Student: The target is a bacterial PqqD family protein: MLEINKSDVFFLSDNAFLQKLEELRKYWVFNIETGEHYSLNETSYWILEQIALNLPIESILSDLVDIYDVDEEQSKNDLDETINKFLKEKIIKRR

The starting binder is a nanobody: EVQLVESGGGLVQPGGSLRLSCAASGFSNFSYITIGWVRRAPGKGEELVARIYLYNGATYYADSVKGRFTISADISKNTAYLQMNSLRVEDTAVYYCARLLTGGTGPNYVIIWGQGTLVTVSS

Folding the sequences together gives this model.
């Protein structure tokens, strides 16, 4: 697992396309480079939207912690795991 | 525990000035958050007056206060400020310091509220 720092900024891959059906609460992302699509829960989709805005990881984490009033350490671990999964699937990129 | 404590409210005549302060505590990440001011006048809904994204200094102001109010922060003191100039009777309200989701531009983005400080603009 790559080390993820407070000020890291990730970018949505040019070939990744976010889609949601608001009425059905269905969220997913398509990667036309790999030909894959991924169903996402609401939180993971929201994280991708923040990454598409190029926000630093610490801003995303702070918002998550304050929205859900949850343990910061656990939230950091969950966010890091989500980021590493998106990197592996080429949905996002570093730099 | 995260807290936002406002100060600086009071009675002022039209055309006057006030400076509100918001002391933030309990944030380990203050320089990465968005903080601002929401006001509630009697019988009216909530209005996001101003907010600042501390990471890059990006600001938002309601049209009703542009050119008269200035939001700022001192990150080393964990404090945000609202300088209110050329005050009008219509600015009379309870002013709440607020922690907003990043980039928020309305009161629906507030996730942590202060207790509020009353500003009364009257002759």
């Amino acid at each position: 697992m790559l080390e993820i720092n407070k000020s890291d900024v990730f970018f949505l891959s040019d070939n990744a396309f976010l889609q949601k059906l608001e009425e059905l609460r269905k969220y997913w992302v398509f990667n036309i480079e790999t030909g894959e699509h991924y169903s996402l829960n609401e939180t993971s989709y929201w994280i991708l939207e923040q990454i598409a805005l190029n926000l630093p990881i610490e801003s995303i984490l702070s918002d998550l912690v304050d929205i859900y009033d949850v343990d910061e350490e656990q939230s950091k671990n969950d966010l890091d795991e989500t980021i590493n999964k998106f990197l592996k699937e080429k949905i996002i990129k570093r730099r | 525990e995260v807290q936002l404590v406002e100060s600086g409210g009071g009675l002022v005549q039209p055309g006057g000035s006030l400076r509100l302060s918001c002391a933030a505590s309990g944030f380990s990440n203050f320089s990465y958050i968005t903080i601002g001011w929401v006001r509630r006048a009697p019988g009216k809904g909530e209005e996001l007056v101003a907010r600042i994204y501390l990471y890059n200094g990006a600001t938002y102001y309601a049209d009703s206060v542009k050119g008269r109010f200035t939001i700022s922060a001192d990150i080393s003191k964990n404090t945000a400020y609202l300088q209110m100039n050329s005050l009008r009777v219509e600015d009379t309200a309870v002013y709440y310091c607020a922690r907003l989701l990043t980039g928020g531009t309305g009161p629906n983005y507030v996730i942590i509220w202060g207790q509020g400080t009353l500003v009364t603009v009257s002759s």

How does it sit on the target?

Tutor: The prediction cannot place it reliably, so its contacts are unknown. All structures and binding effects here are computed rather than measured, reflecting how a structure prediction model rates the interface. Numbering runs sequentially along each chain, without an antibody scheme.

Student: What happens with arginine in place of the binder's Tyr55, in CDR2, and lysine in place of Arg99, in CDR3?

Tutor: The modelled interface deteriorates. Neither design has a dependable pose, and this variant alone cannot separate the two substitutions.

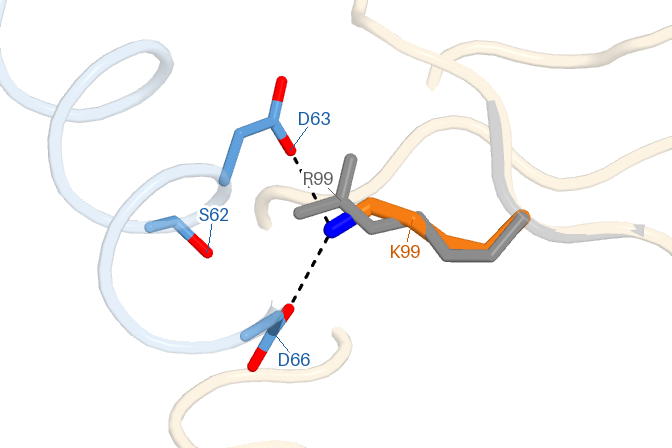
Lysine in place of Arg99 near target Ser62, Asp63 and Asp66, with the old binder overlaid on the new pose (old side chain gray, new orange, target blue). The close-ups each come from a single predicted structure, whose polar contacts are dashed; only those that persist from model to model count as bonds in the text.

Student: And leucine in place of Tyr32, in CDR1?

Tutor: It scores below the start. Losing the ring or hydroxyl may matter, but the placement remains uncertain.

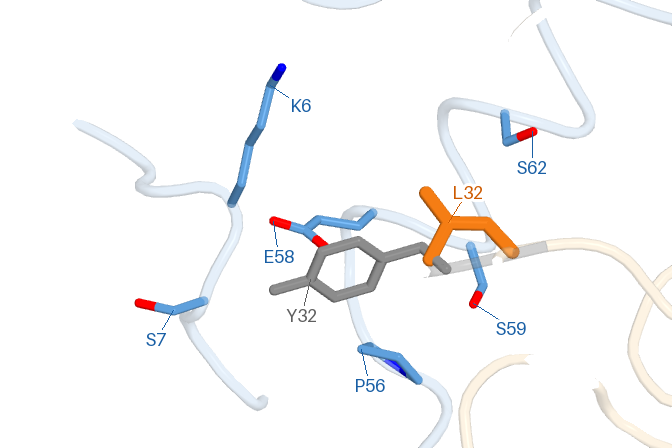
Leucine in place of Tyr32, near target Lys6, Pro56, Glu58 and Ser59.

Student: What about glycine in place of Tyr109, in CDR3?

Tutor: The score is essentially unchanged, and the start remains the working design. Removing this bulky side chain does not settle the pose.

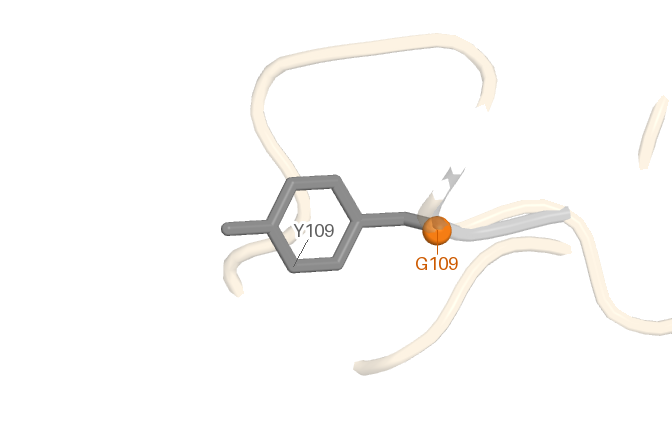
Glycine in place of Tyr109, with no target residue close enough to draw.

Student: Tryptophan in place of Ile111, in the same loop?

Tutor: That is expected to hurt. The large indole may be hard to accommodate, though no trustworthy contacts show this.

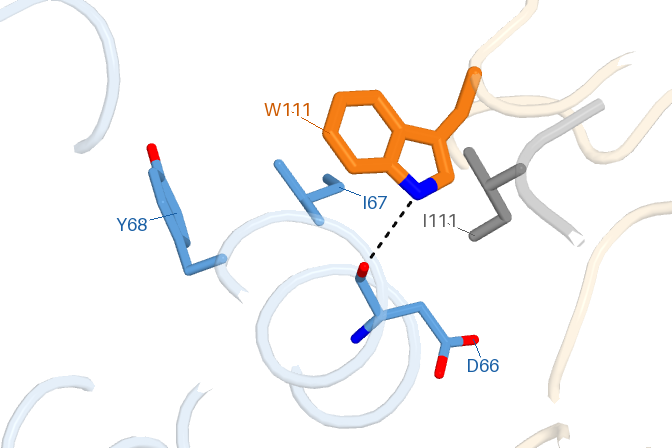
Tryptophan in place of Ile111, near target Asp66, Ile67 and Tyr68.

Student: Valine in place of Tyr53, in CDR2?

Tutor: It is inferior by the score. Valine is shorter and its side chain cannot hydrogen bond, but the pose is too doubtful to supply a reason.

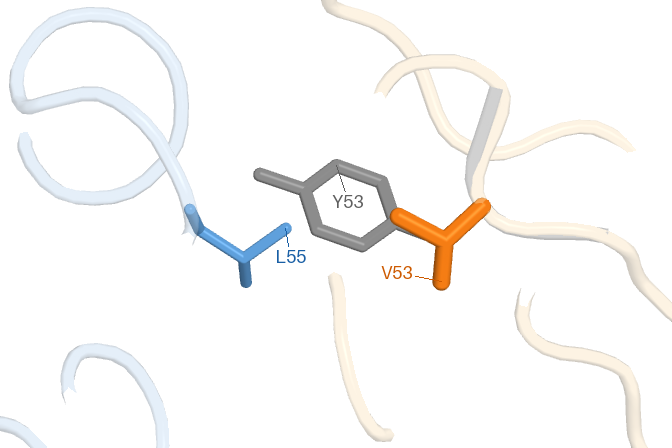
Valine in place of Tyr53 near target Leu55, with the old binder overlaid.

Student: What does lysine in place of Arg99 do alone?

Tutor: It scores about level with the start and is not kept. The positive charge survives, and the pose stays unresolved. This suggests that the earlier pair suffers from arginine at binder position 55, alone or in combination.

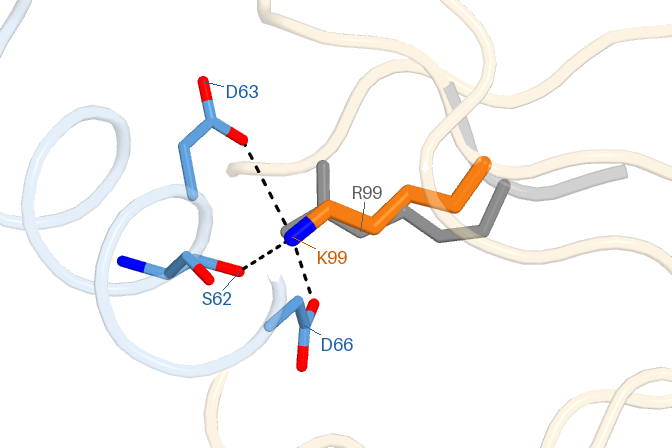
Lysine in place of Arg99, near target Ser62, Asp63 and Asp66.

Student: And asparagine in place of Tyr53?

Tutor: It is expected to reduce affinity, again without a reliable placement. Neither a smaller polar nor a smaller hydrophobic residue matches tyrosine, so its ring or reach may count.

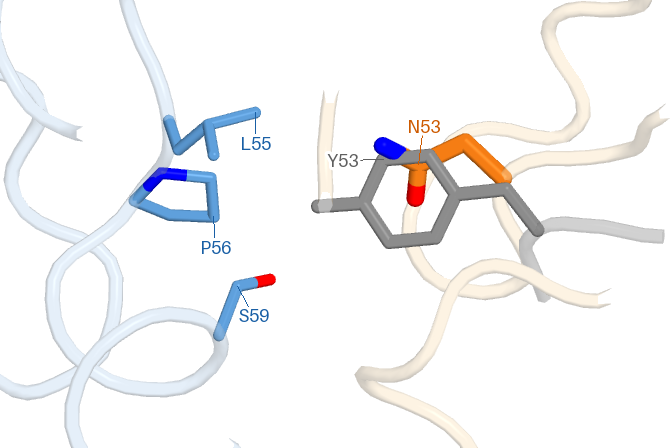
Asparagine in place of Tyr53, near target Leu55, Pro56 and Ser59.

Student: Glycine in place of Arg99?

Tutor: The modelled interface deteriorates. Contacts cannot explain it, but since lysine is tolerated, a long, positive side chain seems useful here.

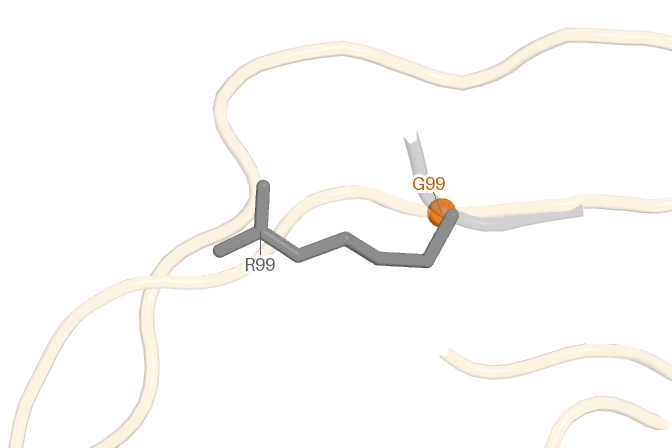
Glycine in place of Arg99, with the old binder overlaid and no target residue close enough to draw.

Student: Asparagine in place of Tyr32?

Tutor: This scores below the start, with the pose undetermined. Taken with the leucine result, it hints at a preference for tyrosine's large, flat side chain.

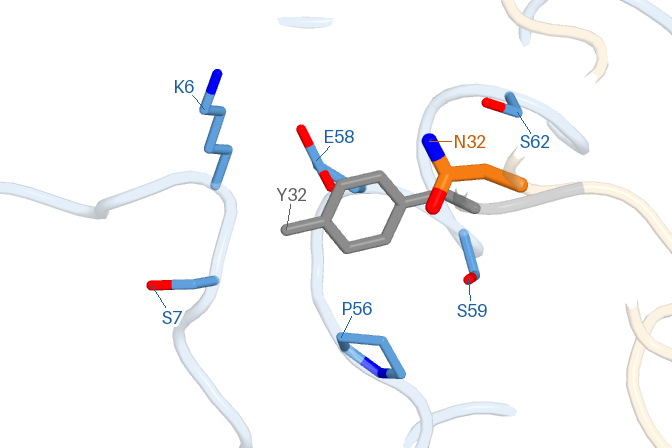
Asparagine in place of Tyr32, near target Lys6, Pro56, Glu58 and Ser59.

Student: How about leucine in place of Ser28, in CDR1?

Tutor: The serine has no contacts that can be assigned. With leucine, the modelled interface improves, and this becomes the working design. A credible pose emerges, with Leu28 resting against the target's helical residues Leu61 and Glu72. Its hydrocarbon side chain probably provides an anchor that small, polar serine cannot.

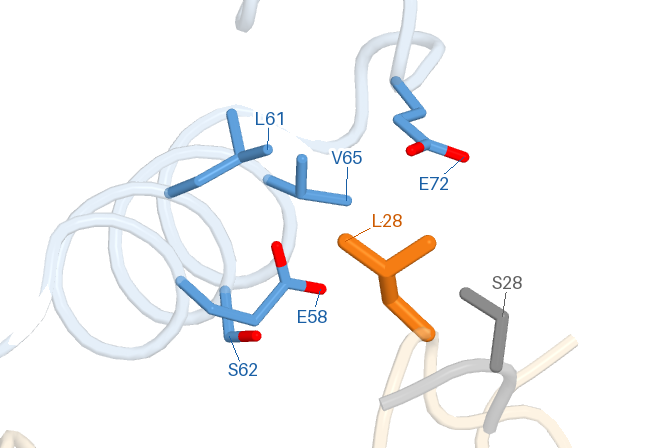
Leucine in place of Ser28, near target Leu61, Val65 and Glu72.

Student: Tyrosine in place of Gly106, in CDR3?

Tutor: The glycine has no consistent contact with the target. The substitution is expected to enhance affinity and is carried forward. Tyr106 lies against target Ile67, plausibly covering hydrophobic surface. Nearby, target Asp63 trades its hydrogen bond with binder Thr102 for one with the backbone of binder Gly103, so a loop adjustment may contribute.

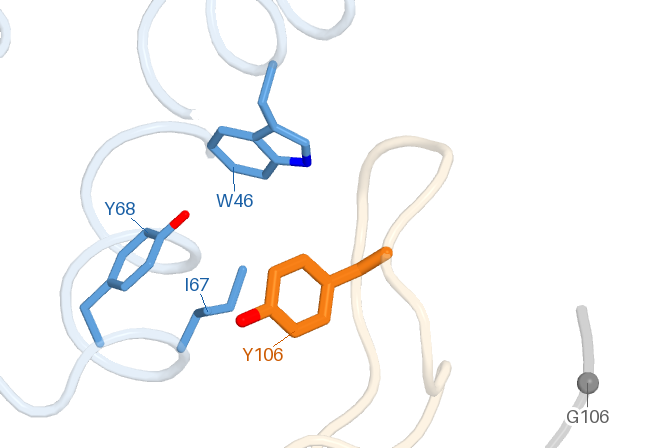
Tyrosine in place of Gly106 near target Trp46, Ile67 and Tyr68, with the old binder overlaid.

Student: What about aspartate in place of Asn29, in CDR1, with proline in place of Leu101, in CDR3?

Tutor: Beforehand, Asn29 leans on target Glu58, and Leu101 on target Asp63 and Ile67. The pair is superior by the score, and both join the working design. Asp29 forms a salt bridge with target Lys6 while staying against Glu58, despite their like charges. Pro101 only grazes Asp63. Binder Tyr32 and Tyr53 also lose their packing against target Ser59 and Leu55, respectively. The salt bridge may outweigh these costs, or proline may stiffen the loop usefully, but neither substitution can be credited alone.

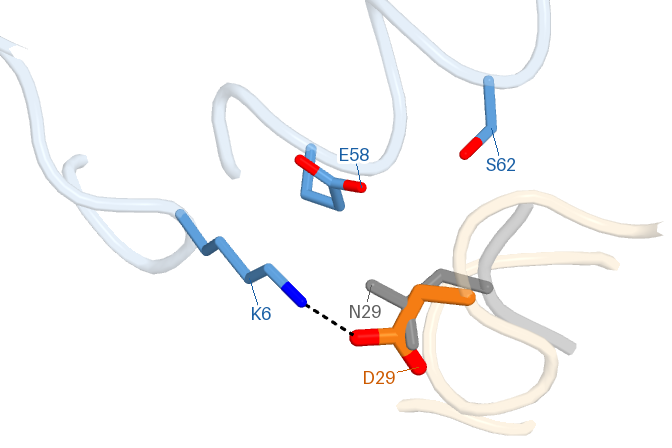
Aspartate in place of Asn29, near target Lys6, Glu58 and Ser62.

Student: And asparagine in place of Phe27, with isoleucine in place of Leu28, both in CDR1?

Tutor: Phe27 sits against target Asp66, and Leu28 against target Leu61 and Glu72. This variant scores far below the working design. Asn27 hydrogen bonds to Glu72, but Ile28 makes no lasting contact. Binder Asp29 leaves target Glu58 and binder Gly103 loses its bond to target Asp63, although binder Tyr32 regains packing on target Ser59. Removing the ring and moving the branch point toward the backbone may together unseat CDR1, with each one's share unknown.

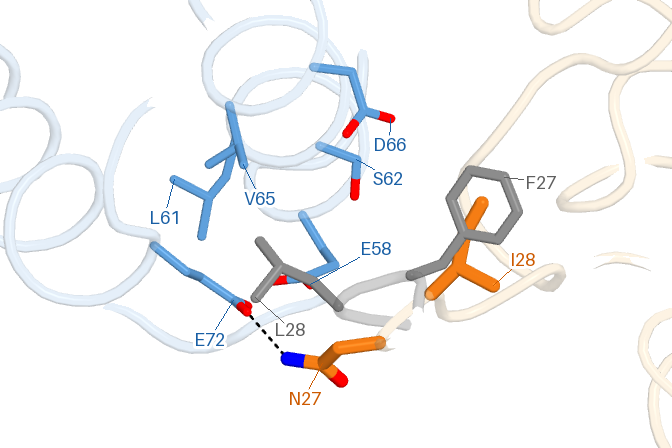
Asparagine in place of Phe27 and isoleucine in place of Leu28, near target Leu61, Asp66 and Glu72.

Student: Leucine in place of Pro101, with threonine in place of Tyr106?

Tutor: In the working design, Pro101 brushes target Asp63, and Tyr106 only lightly meets target Trp46 and Ile67. The modelled interface deteriorates sharply. Leu101 recovers its packing on Asp63 and Ile67, while Thr106 finds no stable partner. Asp63's hydrogen bond switches from the backbone of binder Gly103 back to Thr102. The loop's arrangement may therefore matter more than leucine's extra packing, though the two substitutions are not separated.

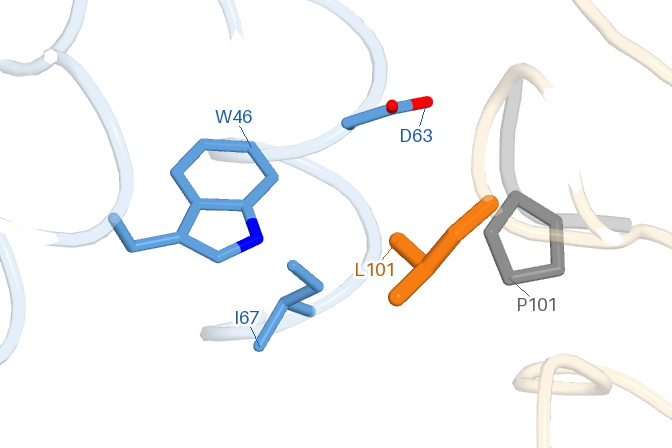
Leucine in place of Pro101, near target Trp46, Asp63 and Ile67.

Student: Glycine in place of Thr105, in CDR3?

Tutor: The threonine has no persistent target contact. The substitution is expected to help and is kept. Gly105 just skims target Trp46, while the backbone of neighbouring Gly104 gains a hydrogen bond to that tryptophan. Glycine's flexibility probably lets the loop turn into position.

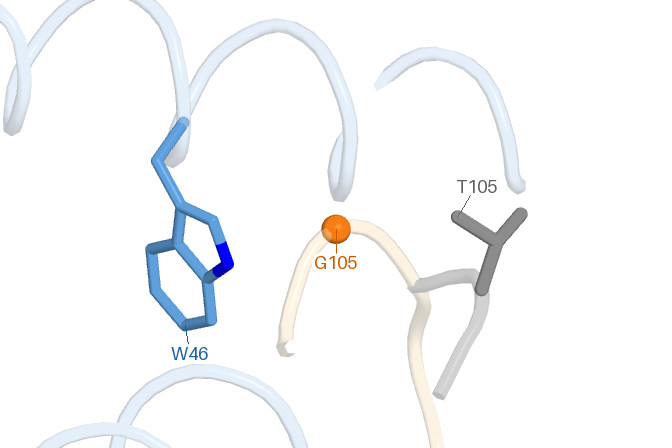
Glycine in place of Thr105 near target Trp46, with the old binder overlaid.

Student: Methionine in place of Tyr55, in CDR2?

Tutor: The tyrosine rests on target Pro56. The variant is inferior by the score and is dropped. Methionine touches the same proline, so the contacts do not explain the difference. Perhaps a flat aromatic face suits proline's ring better than a flexible chain does.

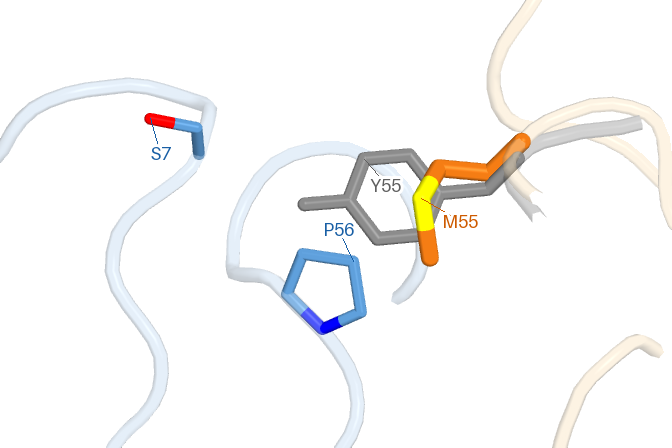
Methionine in place of Tyr55, near target Ser7 and Pro56.

Student: Which design comes out best overall?

Tutor: The one carrying Leu28, Asp29, Pro101, Gly105 and Tyr106: EVQLVESGGGLVQPGGSLRLSCAASGFLDFSYITIGWVRRAPGKGEELVARIYLYNGATYYADSVKGRFTISADISKNTAYLQMNSLRVEDTAVYYCARLPTGGGYPNYVIIWGQGTLVTVSS

It scores far above the start, and its interface is predicted with moderate confidence.

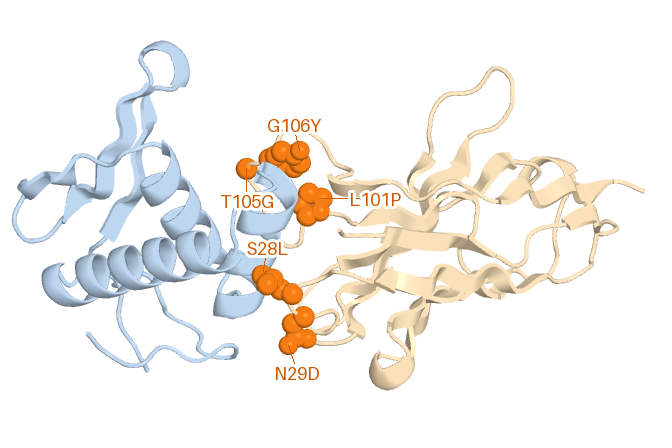
The final complex, with the target pale blue, the binder pale orange and side chains that differ from the start as orange spheres.

Student: What does this target want from a binder?

Tutor: In CDR1, the predictions favor hydrophobic bulk, with Leu28 against target Leu61 and Glu72, and Phe27 against target Asp66. Acidic Asp29 reaches target Lys6, though its support comes only jointly with Pro101. They also favor keeping the binder's Tyr32, Tyr53 and Tyr55, which gather around target Pro56 and Ser59.

In CDR3, they favor a long, positive residue at 99, where arginine forms salt bridges with target Asp63 and Asp66. A glycine-rich turn suits the site, with the backbone of binder residues 102 to 104 hydrogen bonding to target Asp63, Trp46 and Gln50. The binder's Tyr106 and Ile111 cover target Ile67.

The predictions argue against smaller or nonaromatic replacements for those CDR1 and CDR2 tyrosines, glycine at 99 and tryptophan at 111. They argue most strongly against the paired replacements of Phe27 and Leu28, and of Pro101 and Tyr106.